# Minibinder mutations against a TetR-type protein

The target is an HTH tetR-type domain-containing protein from Mycobacteriales, or possibly one domain of it.

Target sequence: MNAATEIWTESGWAAVTMRGVCSRAALNDRYFYEEFKTRDELLVAAWDNVRDEMLGEVSATFAERVGQPPIETIRAAISIVVLRIAQDAGRAQILLTQHVGSSTLQDRRAVALQEATQLVMAASKPHLKPDADEMALRMDTFVAVGGFVELISAWHAGLLVDVSQVDIVEHTSRLAETLARRYVVDKFG

Starting binder: GDDDRAERSQRRYGEETLDFLERLMKRFKRYLEERRDDDGDDDDDDDDDSRERVDRLMEEFYEYFERFREEDYDEDMFFVLVEIYFEIVAVAR

The two are predicted to dock like this:
Amino acid sequence: MNAATEIWTESGWAAVTMRGVCSRAALNDRYFYEEFKTRDELLVAAWDNVRDEMLGEVSATFAERVGQPPIETIRAAISIVVLRIAQDAGRAQILLTQHVGSSTLQDRRAVALQEATQLVMAASKPHLKPDADEMALRMDTFVAVGGFVELISAWHAGLLVDVSQVDIVEHTSRLAETLARRYVVDKFG
Amino acid sequence: GDDDRAERSQRRYGEETLDFLERLMKRFKRYLEERRDDDGDDDDDDDDDSRERVDRLMEEFYEYFERFREEDYDEDMFFVLVEIYFEIVAVAR
């Protein structure tokens, strides 16, 4: 996995080859090809690993803040995602870059957005207003998560001139707060 | 027809959701095992109590997970599992 991540980061998706990864990792060819039949399988495994790292960070943030105000919890989750994207350009490129040459990665990206949405729904559940429309909240959350991912992808790619890490966190936190006020009860009720 | 497609979509959604939660738990278990393999110093009472509580919660998680996996997906089942997972993470830190 690390060898594929390094080649992906250094030279882009098109430069990742089965033989190149095997050589970089100093692996036995037979063992390597028994594990990964195609280049696509290798790249999906690398992507899955980075996805799970990020979702694990988000879920841990939610778990550590159970009982705290939901708006502050969402801000903390936004902050950690943006921080990780800023800290590790290679992993950020793997996670955020949409490669049209792999329908499998595109499908898994869509599933990951749904998984992130489910985490937000679970974190929101204890704070919902008694008459909250949970289907509407799920759709709104999916739109917000998708928009956030597209925004940080554009930011990572340098398409948002003069936008700082703080700007992204503050802007997206305000959007999340606006959404949350429709569905959740604040700390006082 | 269209009702059949909706039922297939709901079942796939449930299966993918439970798979997601299993992936989160497996990753967290690996994190805990790596921490527990450090330095082998004797542990204080508080560490032992937290470790035992985490182990019991993990056992409870997998017992519910196996039952829910054998049944039709239900969002209430997902929220129960996530609540146990959140408690495990909070206790183990």
């Amino acid at each position: 996995m690390n060898a594929a991540t390094e080649i992906w980061t250094e030279s882009g998706w098109a430069a990742v080859t089965m033989r190149g990864v095997c050589s970089r990792a100093a692996l036995n060819d037979r063992y390597f090809y028994e594990e990964f039949k195609t280049r696509d399988e290798l790249l999906v495994a690398a992507w899955d690993n980075v996805r799970d790292e990020m979702l694990g960070e988000v879920s841990a943030t939610f778990a550590e803040r159970v009982g705290q105000p939901p708006i502050e919890t969402i801000r903390a989750a936004i902050s950690i995602v943006v921080l990780r994207i800023a800290q590790d350009a290679g992993r950020a490129q793997i996670l955020l870059t949409q490669h049209v040459g792999s329908s499998t990665l595109q499908d898994r990206r869509a599933v990951a957005l749904q998984e992130a949405t489910q985490l937000v729904m679970a974190a929101s559940k204890p704070h919902l207003k008694p008459d909250a429309d949970e289907m509407a909240l799920r759709m709104d959350t999916f739109v917000a998560v998708g928009g956030f991912v597209e925004l940080i992808s554009a930011w990572h790619a340098g398409l948002l001139v003069d936008v700082s890490q703080v700007d992204i966190v503050e802007h997206t936190s305000r959007l999340a707060e606006t959404l949350a006020r429709r569905y959740v009860v604040d700390k006082f009720g | 027809g269209d009702d059949d497609r909706a039922e297939r979509s709901q079942r796939r959604y449930g299966e993918e959701t439970l798979d997601f939660l299993e992936r989160l738990m497996k990753r967290f278990k690996r994190y805990l095992e790596e921490r527990r393999d450090d330095d082998g110093d004797d542990d204080d009472d508080d560490d032992d109590d937290s470790r035992e509580r985490v182990d019991r919660l993990m056992e409870e998680f997998y017992e519910y997970f196996e039952r829910f996996r054998e049944e039709d997906y239900d969002e209430d089942m997902f929220f129960v599992l996530v609540e146990i997972y959140f408690e495990i993470v909070a206790v183990a830190r």

All structures and effects on binding here are a prediction model's presumably reasonable guesses, not measurements.

## Binder helix 3 near target Gln118 and Ala122

With tyrosine in place of Phe79, in the binder's third helix, the design is a better predicted binder. Both rings rest against target Met121, Ala122 and Lys125, so the contacts do not explain the gain. The added hydroxyl may suit a spot that is partly nonpolar and partly charged. This variant becomes the baseline.

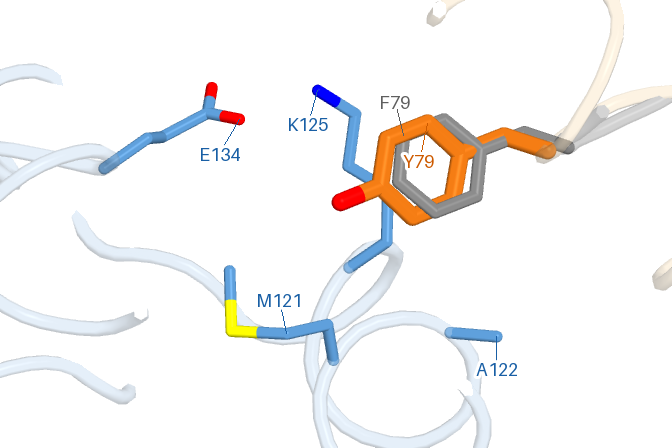
Tyrosine in place of binder Phe79, with the old side chain gray, the new one orange, and target Met121, Ala122, Lys125 and Glu134 blue. These views use one predicted model apiece and draw its polar contacts as dashes; some don't hold up in repeat predictions, and the text doesn't count them.

Glycine in place of the neighboring Phe78 is predicted to impair binding severely. The ring lies against target Gln118, which glycine hardly reaches. Binder Thr17 also loses its hydrogen bond to Gln118, and binder Arg12 its salt bridge to target Asp107. Removing the side chain probably leaves a gap, and glycine may loosen the helix too.

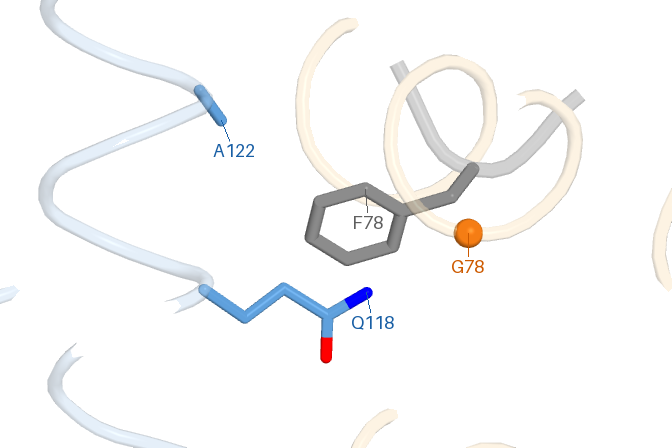
Glycine in place of binder Phe78, near target Gln118 and Ala122.

Leucine in place of Phe78 also gives a much poorer predicted binder. It keeps no steady contact with the target, and binder Tyr79 comes away from target Met121, although binder Tyr13 gains a hydrogen bond to target Arg138. Leucine favors helices, so flexibility cannot account for both results. More likely, the position needs the reach and flat face of a ring. Phe78 stays.

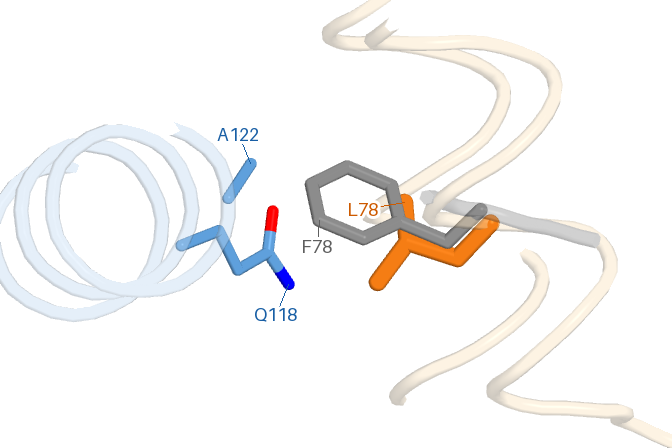
Leucine in place of binder Phe78, near target Gln118 and Ala122.

## Binder helix 1 near target Asp52, Leu55 and Glu115

The modelled interaction gets much weaker with phenylalanine in place of Arg23, in the binder's first helix. Arginine forms salt bridges with target Asp52 and Glu115, despite the like charge of target Arg51 nearby. A neutral ring cannot pair with these acids, and the variant has no reliable predicted placement on the target.

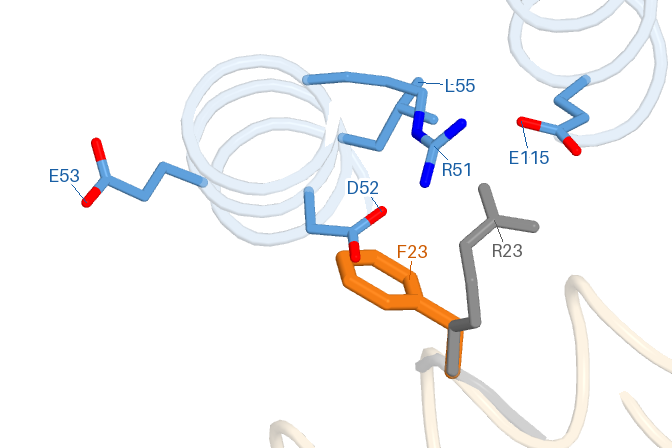
Phenylalanine in place of binder Arg23, laid onto the baseline pose beside target Arg51, Asp52 and Glu115.

A variant with tryptophan in place of Arg23 is likewise expected to be a far weaker binder. Its position on the target is uncertain, so no new contacts can be read. The indole can donate a hydrogen bond, but that seems a poor substitute for a flexible, charged side chain between two carboxylates.

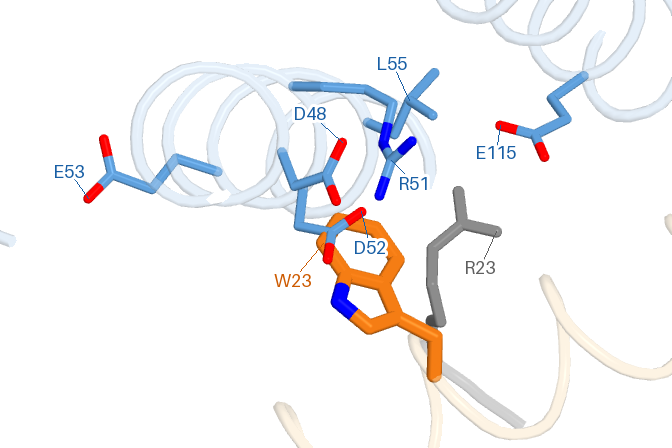
Tryptophan in place of binder Arg23, laid onto the baseline pose beside target Arg51, Asp52 and Glu115.

Glutamine in place of Phe20, about a turn away, is predicted to impair binding greatly. The baseline ring sits against target Leu55, Leu119 and Glu115, and with glutamine the model settles on no clear arrangement. A polar amide is probably costly to bury against the leucines.

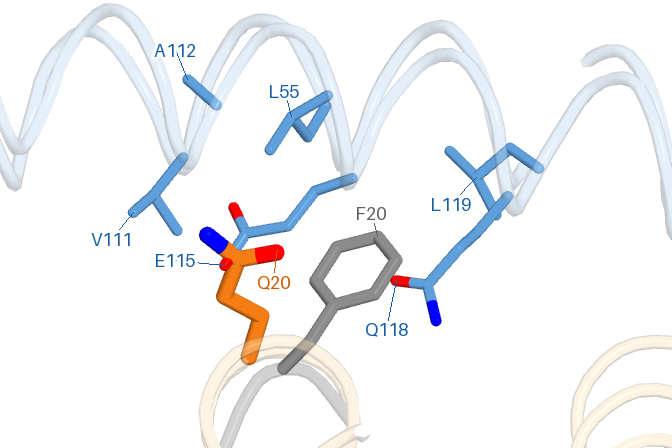
Glutamine in place of binder Phe20, laid onto the baseline pose among target Leu55, Glu115, Gln118 and Leu119.

Methionine in place of Phe20 leaves predicted binding about the same. It keeps contact with target Leu55 and Glu115 but not Leu119, and binder Leu24 now settles against Leu55. Other contacts shift both ways: binder Tyr13 meets target Gln114, while binder Thr17 loses its hydrogen bond to target Gln118. A flexible nonpolar chain can apparently stand in for the ring, but with no clear gain the baseline keeps Phe20.

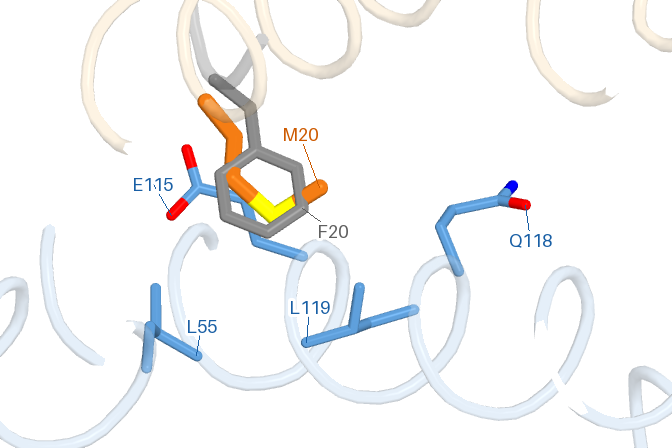
Methionine in place of binder Phe20, among target Leu55, Glu115, Gln118 and Leu119.

With tyrosine in place of Arg23, the design is a much poorer predicted binder. The model cannot place it with confidence, and a hydroxyl offers no charge to target Asp52 or Glu115. All three aromatic replacements fare alike, which points to a need for arginine's charge, though ring bulk could also contribute. Arg23 stays.

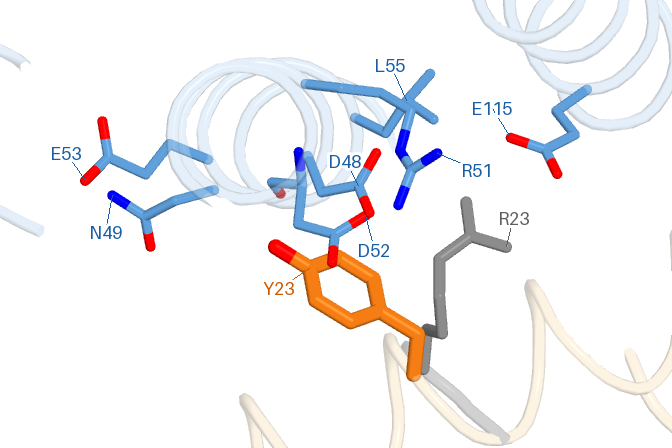
Tyrosine in place of binder Arg23, laid onto the baseline pose beside target Arg51, Asp52 and Glu115.

## Around target Ser59 and Ala63

Leucine in place of Phe86, further along binder helix 3, makes the modelled interaction far weaker. Phenylalanine spreads over a nonpolar patch formed by target Phe62, Ala63 and Val66. The variant's binding geometry is unresolved, but a smaller side chain plausibly covers too little of this surface.

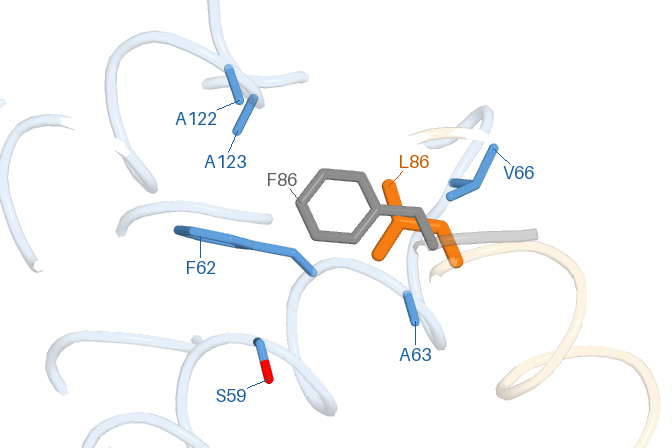
Leucine in place of binder Phe86, near target Phe62, Ala63, Val66 and Ala122.

Histidine in place of Tyr85 is expected to give a much weaker binder. Both residues hydrogen-bond to target Ser59, so the local contact does not explain the drop. Elsewhere, binder Arg12 loses its salt bridge to target Asp107, Glu16 leaves target Val111, and Tyr79 leaves target Met121. Binder Arg93 gains a salt bridge to target Glu64. The smaller ring may seat the binder slightly differently.

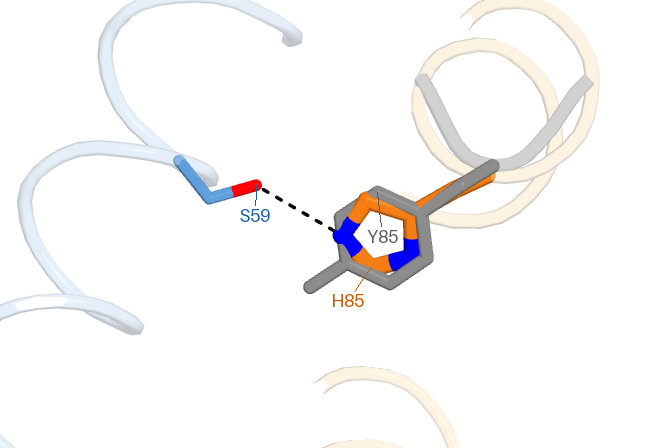
Histidine in place of binder Tyr85, beside target Ser59.

Predicted binding is sharply impaired by serine in place of Leu24, on binder helix 1. The leucine only grazes target Leu55, Ser59 and Leu119, yet the variant has no dependable pose. Such light contact hardly explains so large a loss. Leu24 may support the binder's own core or the side chains around it, which a small polar residue would do poorly.

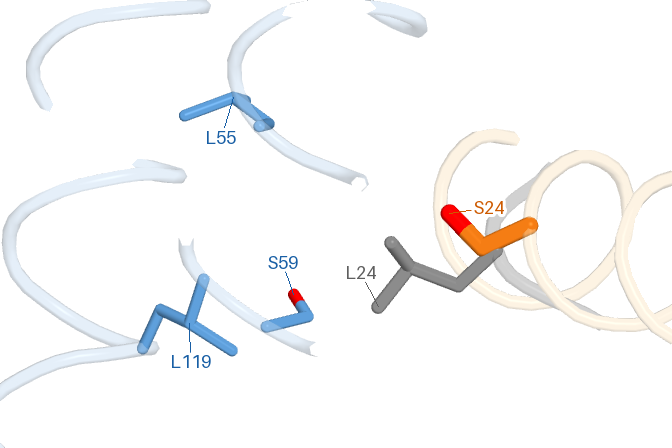
Serine in place of binder Leu24, near target Leu55, Ser59 and Leu119.

Lysine in place of Val89, near the end of binder helix 3, yields a far poorer predicted binder. Valine sits against target Ala63, whereas the lysine variant finds no well-defined docking position. An alanine surface lets a helix approach closely, probably leaving little room for a long chain and no partner for its charge.

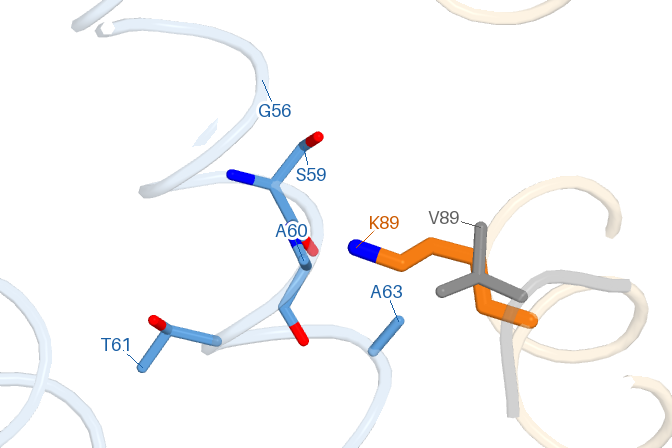
Lysine in place of binder Val89, laid onto the baseline pose near target Ser59, Ala60 and Ala63.

With leucine in place of Tyr85, the design is expected to be a weaker binder. The hydrogen bond to target Ser59 disappears, and leucine makes no lasting contact of its own. Binder Phe28 now meets Ser59 and Leu24 meets target Leu119, while binder Arg27 shifts from target Asp52 and Glu53 to Gly56. Histidine keeps the hydrogen bond yet fares worse than leucine, so tyrosine's size and nonpolar ring probably matter beyond that bond. Tyr85 stays.

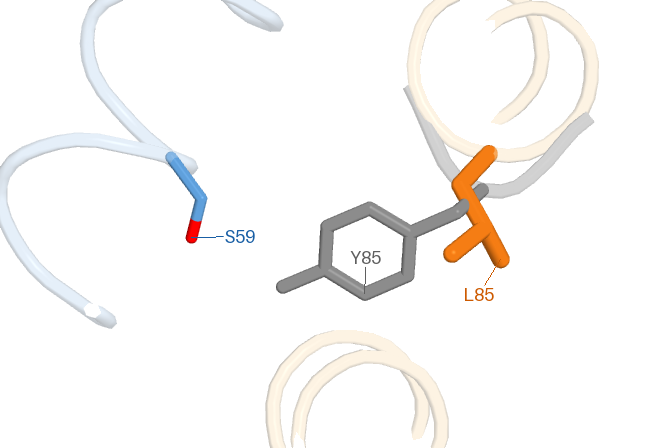
Leucine in place of binder Tyr85, beside target Ser59.

The modelled interaction gets much weaker with isoleucine in place of Phe86. As with leucine, no trustworthy complex emerges. Both mutations keep the position nonpolar, which suggests that target Phe62, Ala63 and Val66 call for a broad aromatic side chain. Phe86 is retained.

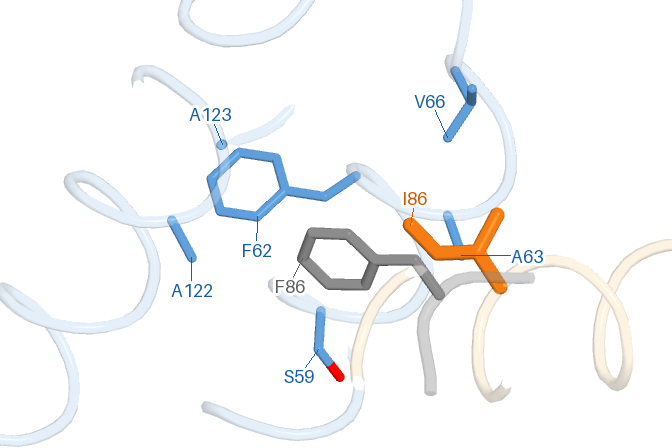
Isoleucine in place of binder Phe86, near target Phe62, Ala63, Val66 and Ala122.

## The surfaces at target Leu119 and Met121

Tyrosine in place of Phe20 is predicted to impair binding heavily. Only a hydroxyl is added to the ring that faces target Leu55, Glu115 and Leu119, but the binder's placement becomes uncertain. With methionine tolerated and glutamine not, the likely lesson is that this site rejects polar groups, and it may also lack room for a longer ring. The baseline is unchanged.

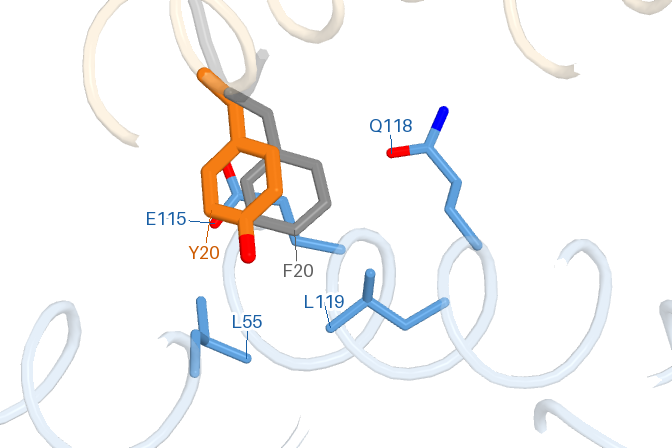
Tyrosine in place of binder Phe20, laid onto the baseline pose among target Leu55, Glu115, Gln118 and Leu119.

A variant with arginine in place of Tyr79 is a much poorer predicted binder. Tyrosine covers target Met121, Ala122 and Lys125, and the arginine variant cannot be positioned reliably. It gives up the ring that phenylalanine and tyrosine share and would bring a positive charge near Lys125, and either could be responsible. Tyr79 stays.

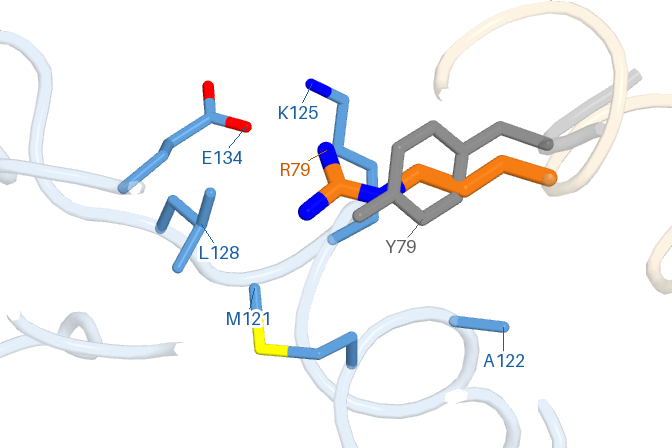
Arginine in place of binder Tyr79, laid onto the baseline pose near target Met121, Ala122, Lys125 and Glu134.

## The margins of the interface

Phenylalanine in place of Tyr73, in a binder loop, is predicted to improve binding. Neither residue has steady contact with the target. Binder Tyr13 gains contact with target Gln114, and binder Asp19 no longer sits close to the like-charged target Glu115, but the Arg12 salt bridge to target Asp107 and the Glu16 contact with target Val111 are lost. These mixed changes give no clear explanation, and the effect may act through the binder's own packing. This variant becomes the baseline.

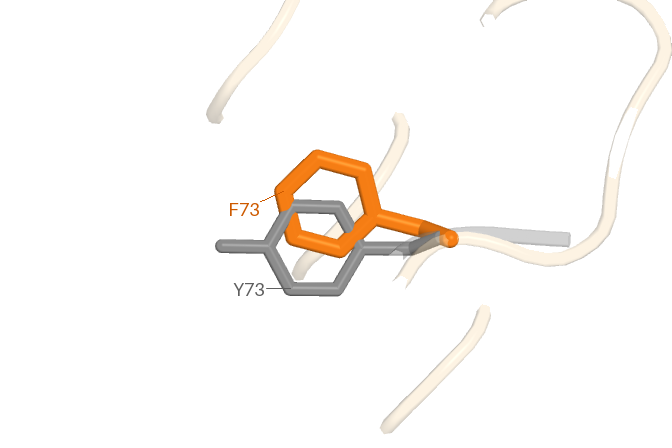
Phenylalanine in place of binder Tyr73, with no target residue close enough to be drawn.

With arginine in place of Glu83, on binder helix 3, the modelled interaction gets weaker. Neither side chain touches the target consistently, but binder Phe86 loses a contact with target Ala122. The charge reversal may disturb how the helix sits, though the evidence is thin. Glu83 stays.

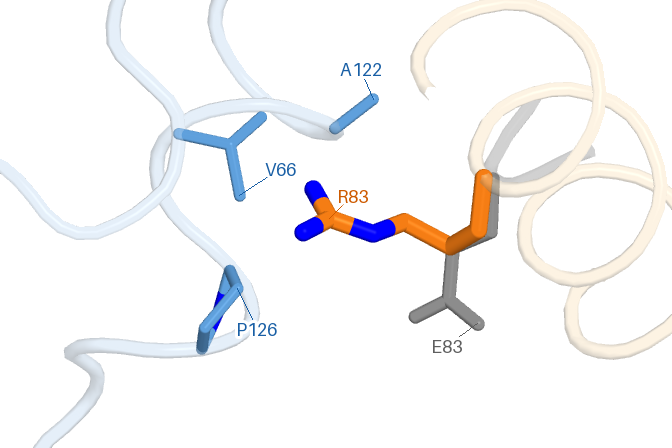
Arginine in place of binder Glu83, near target Val66, Ala122 and Pro126.

## The complex as a whole

The best design carries tyrosine in place of Phe79 and phenylalanine in place of Tyr73. It is expected to be a much stronger binder than the starting design, and its interface is modelled with confidence.

Final binder: GDDDRAERSQRRYGEETLDFLERLMKRFKRYLEERRDDDGDDDDDDDDDSRERVDRLMEEFYEYFERFREEDFDEDMFYVLVEIYFEIVAVAR

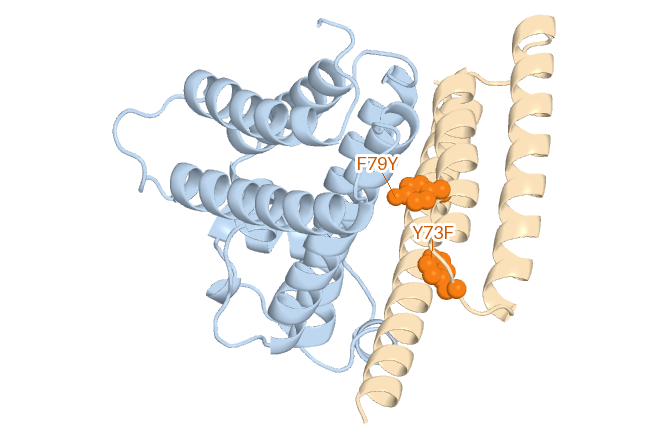
The whole final complex, with the target pale blue, the binder pale orange, and the side chains that differ from the start as orange spheres.

The predictions favor a binder that presents two helices to this target. On helix 1, they favor a large nonpolar residue at position 20, phenylalanine or methionine, against target Leu55. Arg23 pairs with target Asp52 and Glu115, and leucine is preferred over serine at 24. Binder Tyr13, Glu16, Thr17 and Arg27 add hydrogen bonds, and Glu75 on helix 3 pairs with target Arg138, but these positions are untested.

On helix 3, the predictions favor rings: Phe78 against target Gln118 and Ala122, Tyr79 against Ala122 and Lys125, Tyr85 at Ser59, and Phe86 over Phe62, Ala63 and Val66. Compact Val89 suits target Ala60 and Ala63. Outside direct contact, phenylalanine is preferred at 73 and glutamate at 83.

The predictions argue against polar groups at binder positions 20 and 24, aromatic residues at 23, smaller side chains at 78, 85 and 86, and long positive side chains at 79, 83 and 89.